The target was the C-terminal domain of glutathione S-transferase U14 from Arabidopsis thaliana, with the sequence: NAYDRASARFWAQYIDDKCFEAANALTGANNDEERIAATGKLTECLAILEETFQKSSKGLGFFGGETIGYLDIACAALLGPISVIEMFSADKFVREETTPGLIQWAVRFRAHEAVRPYMPTVEEVTEL

The starting design was a 64-residue minibinder: MPAYKAWVRRFVLRIFPGLIPFISSDELDDIIDEVARRHDGSDEEFFAEVLRALDEKRRERLAQ

Predicted structure:
């Protein structure tokens, strides 16, 4: 409905403005103080995104419910780059303890028939 | 829908940066617009069709 579409647009923009910016800041951090600050911001926005998933999915597999929708695409565009950061840093930001919904969601998204044949490995993303 | 097309474009650029040597950003926009023009199904089906068209283009270029 109109409320759900407006909410999805808001959260997609939030992801791009806050979560992706925090991930970029982490990649560009030049010292421990900057890294700690960026990690805190990323952790906070991921916790909000996890809460949003729990509320918007209504017990189903995706942000939009049964199928891949607007917010799922936005979330996927964020979590791909984060997985690359996790690979190089040995830190985990998407974790069972804090973002269990996002962990399970990512497995479902990559396995979805529309996505699975085309999704690159983390290694393929990092080579560029 | 312009907003949905923009997010699909953003997804492709962030997830498949290896496409850039094979598919220019103008070609990406053309493919997305072409699919959007003929598409009459769900947002999920639109997304799937864009990914399929991009993979088809990539395979074409790799075969050369």
């Amino acid at each position: 409905n109109a409320y759900d579409r407006a909410s999805a647009r808001f959260w997609a923009q939030y992801i791009d403005d806050k979560c992706f910016e925090a991930a970029n800041a982490l990649t560009g951090a030049n010292n421990d103080e900057e890294r700690i600050a960026a990690t805190g911001k990323l952790t906070e926005c991921l916790a909000i995104l996890e809460e949003t998933f729990q509320k918007s999915s209504k017990g189903l597999g995706f942000f939009g419910g049964e199928t891949i929708g607007y917010l799922d695409i936005a979330c996927a565009a964020l979590l791909g780059p984060i997985s690359v950061i996790e690979m190089f840093s040995a830190d985990k930001f998407v974790r069972e303890e804090t973002t269990p919904g996002l962990i399970q969601w990512a497995v479902r998204f990559r396995a979805h028939e529309a996505v699975r044949p085309y999704m690159p490995t983390v290694e393929e993303v990092t080579e560029l | 829908m312009p907003a949905y097309k923009a997010w699909v474009r953003r997804f492709v650029l962030r997830i498949f940066p290896g496409l850039i040597p094979f598919i220019s950003s103008d070609e990406l926009d053309d493919i997305i617009d072409e699919v959007a023009r003929r598409h009459d199904g769900s947002d999920e089906e639109f997304f799937a069709e864009v990914l399929r068209a991009l993979d088809e283009k990539r395979r074409e270029r790799l075969a050369q």

The site centred on the target helix carrying Tyr70, Ile73, Ala76 and Ala77, flanked by Asp16 and Phe20 and by a largely nonpolar stretch from Val115 to Pro120. The binder met it with its first and third helices and the loop after the first. Every structure and outcome described here was computed rather than measured. Each trial was compared with the baseline, the best design up to that point.

In trial 1, Phe47Glu in the binder's third helix was predicted to be very harmful. The phenylalanine had rested against target Ile68, Ile73, Phe109 and Val115, whereas the variant could not be placed reliably on the target. A carboxylate was probably too costly to bury in this hydrophobic patch, and the mutation was dropped.

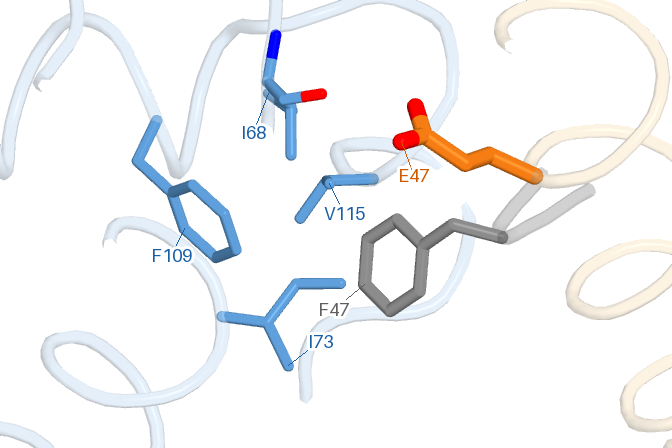
Phe47Glu laid onto the earlier pose beside target Ile68, Ile73, Phe109 and Val115, with the old side chain gray, the new orange and target residues blue. Dashes in these pictures mark polar contacts in a single prediction; the description keeps to bonds found in a majority of the models.

Trial 2, Trp7Asp in the first helix, ranked level with the baseline and was not kept. The tryptophan had covered target Ala12, Asp16, Tyr70 and Ala74; the aspartate reached only Tyr70, to which it hydrogen-bonded. A new salt bridge from binder Arg10 to target Asp16 may have offset the lost packing.

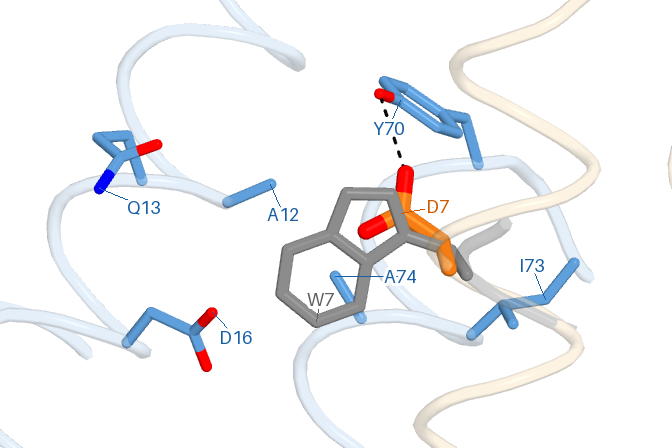
Trp7Asp beside target Ala12, Asp16, Tyr70 and Ala74.

Ile15Ser, at the end of the first helix, ranked higher in trial 3 and became the baseline. Isoleucine had lain against target Ala77, Met119 and Pro120, while serine only grazed Ala76 and Pro120. Binder Arg14 gained a hydrogen bond to the backbone of target Ala77, suggesting that the smaller residue let the helix settle more favorably.

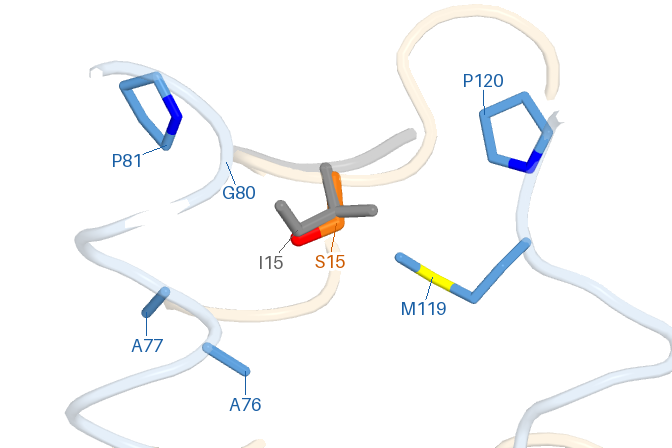
Ile15Ser beside target Ala76, Ala77, Met119 and Pro120.

Trial 4 introduced Trp7Ala, which was predicted to be harmless but brought no gain, so the baseline stood. Of the indole's broad footprint, including a hydrogen bond to target Tyr70, only packing against that tyrosine remained. The salt bridge between binder Arg10 and target Asp16 appeared again, but binder Arg14 lost its bond to the target backbone, and these changes may have cancelled out.

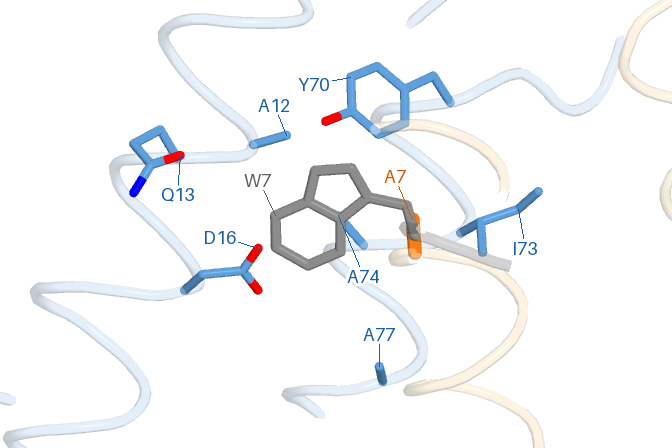
Trp7Ala beside target Ala12, Gln13, Asp16 and Tyr70.

In trial 5, Tyr4Leu near the start of the first helix gave a predicted gain and was carried forward. Tyrosine had packed against target Tyr70 and Ile73, which leucine merely brushed. Removing the ring perhaps improved the fit nearby, since binder Val8 now reached target Ile73 and the backbones of binder Glu44 and target Ile68 became hydrogen-bonded.

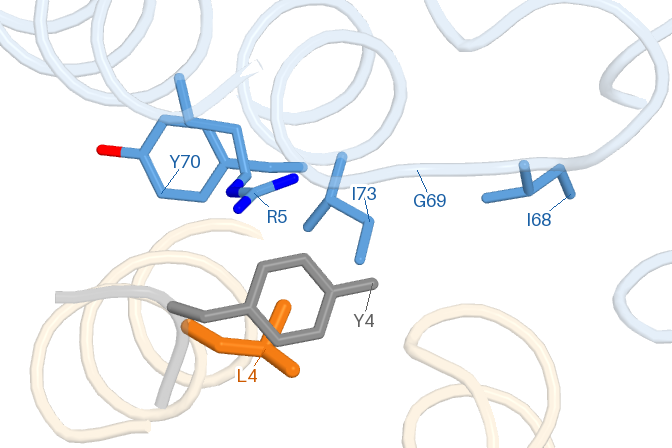
Tyr4Leu beside target Ile68, Tyr70 and Ile73.

The neighboring mutation Ala3Asp left the ranking essentially unchanged in trial 6 and was set aside. Aspartate retained the alanine's contacts with target Arg9 and Tyr70 and added a salt bridge to that arginine. Ion pairs at an interface's edge compete with water, which may explain the lack of benefit.

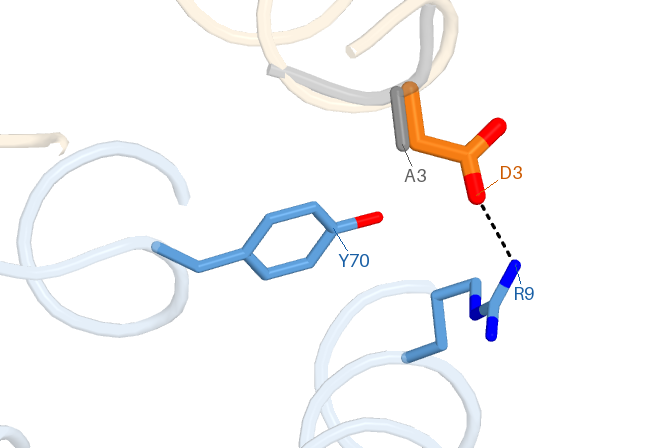
Ala3Asp beside target Arg9 and Tyr70.

Trial 7 repeated Trp7Ala, now alongside binder Leu4, and it came out ahead in the prediction and entered the baseline. Alanine again touched only target Tyr70, giving up Ala12, Asp16, Ala74 and Ala77. Binder Arg10 both paired with and packed against target Asp16, and binder Pro17 reached target Val125. The contrast with trial 4 suggested that the value of removing the indole depended on the residue one helical turn away.

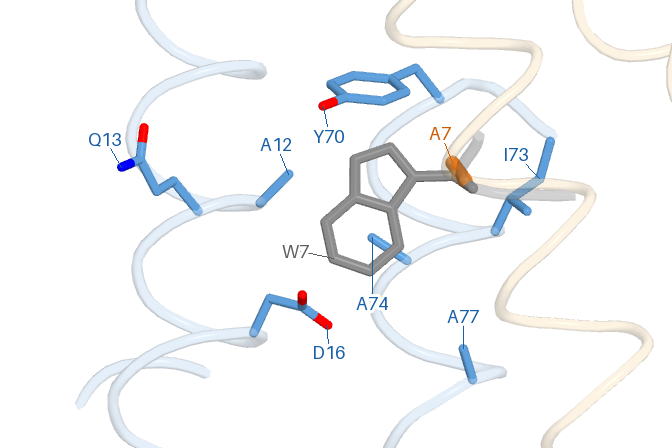
Trp7Ala beside target Asp16, Tyr70, Ala74 and Ala77.

Arg10Met, in the first helix, ranked lower in trial 8 and was discarded. The arginine's salt bridge and packing with target Asp16 gave way to a glancing contact with target Ala77. Methionine is long but uncharged, so the missing ion pair was the likeliest cause.

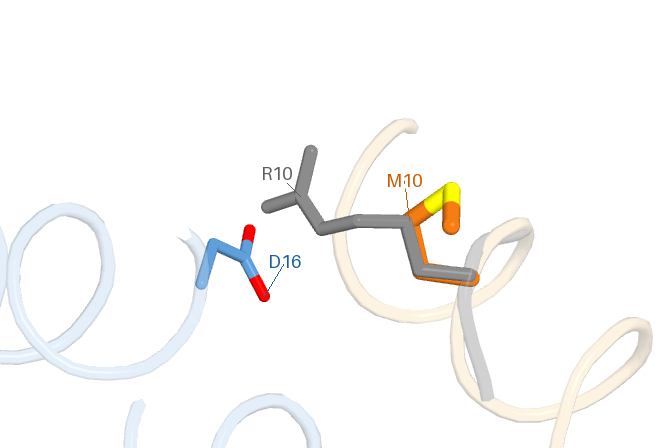
Arg10Met beside target Asp16.

Trial 9, Ala7Phe, produced a predicted loss, and alanine stayed. The ring lay against target Ala12, Gln13 and Ala74 instead of Tyr70. Binder Ala3 and Asp43 also lost contacts with that tyrosine, although Asp43 gained a salt bridge to target Arg5. Bulk here seemed to disturb the fit around target Tyr70.

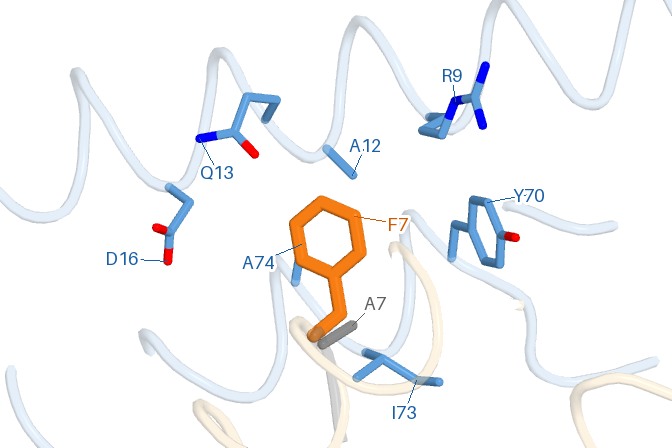
Ala7Phe beside target Ala12, Gln13, Tyr70 and Ala74.

In trial 10, the loop mutation Phe16Leu ranked better and was retained. Leucine met target Tyr118 and Met119 just as phenylalanine had, so its own contacts did not explain the result. The benefit may have been indirect: binder Ala7 now reached target Ile73 and Ala74, and binder Ser15 gained a hydrogen bond to the backbone of target Ala76.

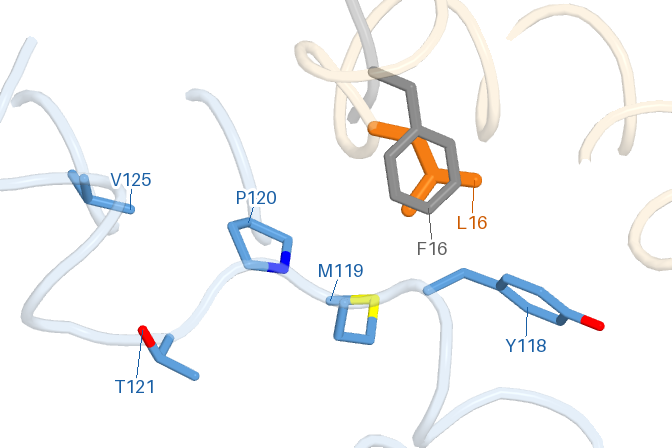
Phe16Leu beside target Tyr118, Met119 and Pro120.

Ser15Thr was predicted to be neutral in trial 11, leaving serine in place. Both residues hydrogen-bonded to the target backbone at Ala76, Ala77 and Gly80. Threonine added packing against target Leu79, Gly80 and Met119, but the shared hydroxyl appeared to matter more than the extra methyl group.

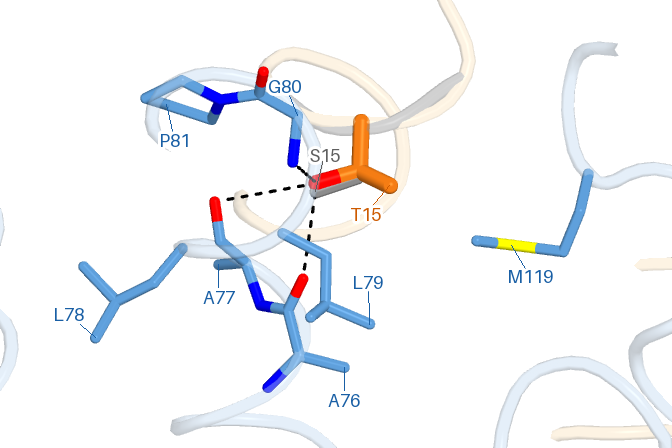
Ser15Thr beside target Ala76, Ala77, Leu79, Gly80 and Met119.

Trial 12 made Arg14Ser in the first helix, which ranked worse and was rejected. Arginine had formed a salt bridge with target Asp16 while lying along Phe20, Ala77 and Pro81. Serine still touched Pro81 and bonded to the Ala77 backbone, but presumably could not replace the arginine's charge and reach.

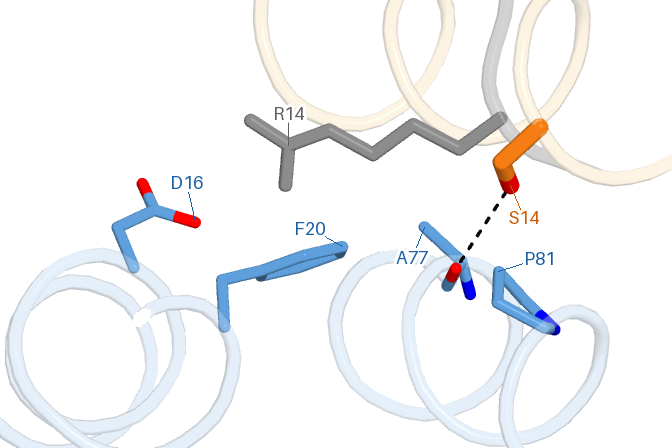
Arg14Ser beside target Asp16, Phe20, Ala77 and Pro81.

With Asp55His in the third helix, trial 13 came out far behind in the prediction, and the baseline was unchanged. Aspartate had rested against target Tyr118; histidine made no consistent contact, and the binder adopted a different pose. The modest original contact did not readily account for so large an effect.

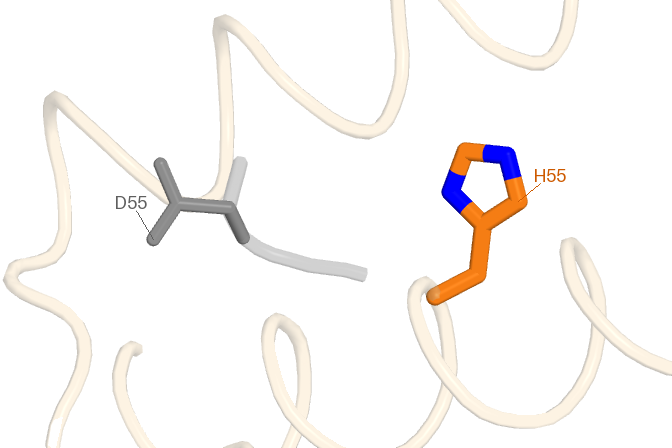
Asp55His with the old binder laid onto the new pose, where no target residue was close enough to draw.

In trial 14, Arg14Asp was predicted to be harmful and was not adopted. Of the arginine's target partners only Pro81 remained, and binder Ser15 lost its bonds to the backbone of target Ala77 and Gly80. The carboxylate may have been repelled by target Asp16, but since serine had also ranked lower, loss of the long cationic side chain was the simpler explanation.

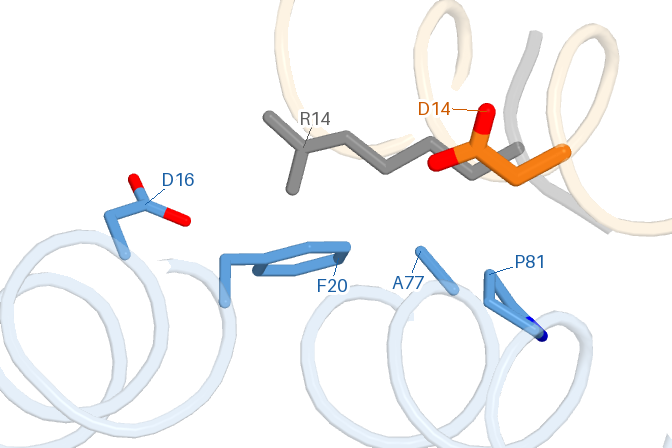
Arg14Asp beside target Asp16, Phe20, Ala77 and Pro81.

Trial 15 combined Glu44Arg and Phe47Met in the third helix, and the pair ranked higher and became the baseline. Arginine kept the packing against target Ile68 and His112 but exchanged the glutamate's hydrogen bonds with them for one to Thr67. Methionine still covered target Ile68, Ile73 and Val115, though no longer Phe109, preserving the nonpolar character of that contact. Binder Phe11, Leu19 and Asp43 also gained packing against target Val115, Tyr118 and Tyr70, respectively. Neither mutation was tested alone, so the gain could not be assigned to either.

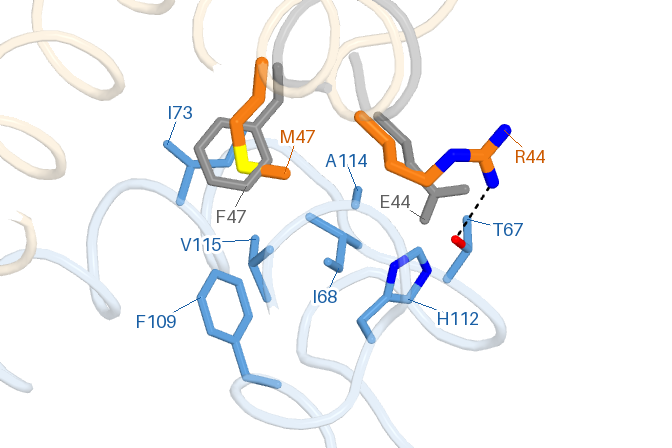
Glu44Arg and Phe47Met beside target Thr67, Ile68, Ile73, Phe109, His112 and Val115.

Ser15Asn gave a predicted loss in trial 16 and was not kept. Asparagine preserved the serine's bonds to the target backbone and added a contact with Met119, yet binder Phe11 and Leu51 parted from target Val115, and binder Leu19 from target Tyr118. Accommodating the larger amide may have loosened the surrounding packing.

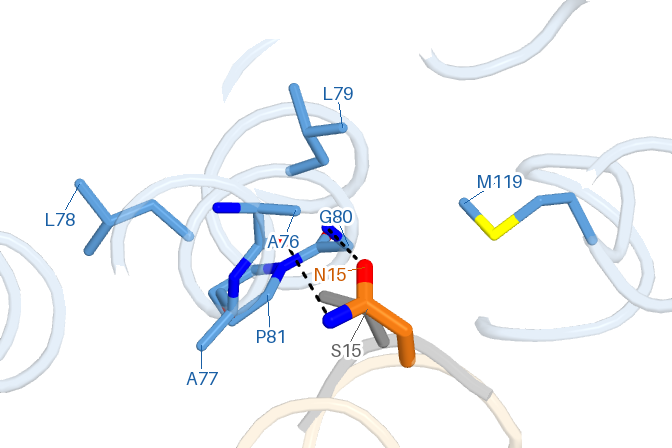
Ser15Asn beside target Ala76, Ala77, Gly80 and Met119.

The best design overall came from trial 15 and ranked far higher than the start. It carried Tyr4Leu, Trp7Ala, Ile15Ser, Phe16Leu, Glu44Arg and Phe47Met: MPALKAAVRRFVLRSLPGLIPFISSDELDDIIDEVARRHDGSDREFMAEVLRALDEKRRERLAQ

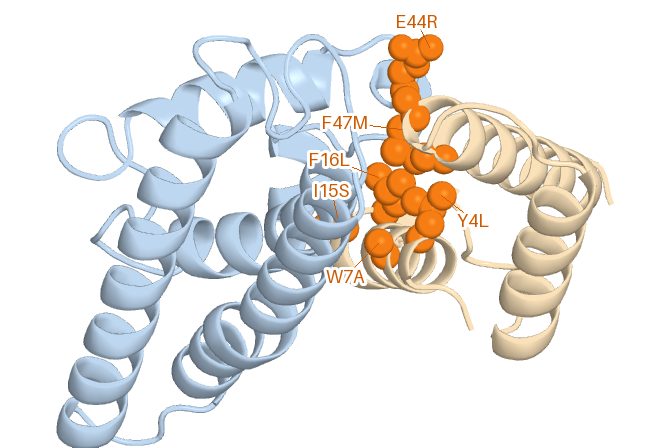
The final complex, with the target pale blue, the binder pale orange and side chains that differ from the start as orange spheres.

Taken together, the predictions favored a hydrophobic centre supported by specific polar contacts. Binder Phe11, which was never varied, and a nonpolar residue at position 47 covered the target surface around Ile73, Phe109 and Val115, while binder Leu16, Leu19 and Leu51 gathered around target Tyr118. Arginines were preferred at binder positions 10 and 14, both paired with target Asp16, as was serine or threonine at position 15, bonded to the target backbone. Leucine ranked above the original aromatics at positions 4 and 16, and alanine above tryptophan at position 7 once Leu4 was present; Arg44 was supported only together with Met47. The predictions disfavored a return to aromatic bulk at position 7, isoleucine or asparagine at 15, and loss of the arginine at 10 or 14, and they weighed most heavily against glutamate at 47 and histidine in place of Asp55.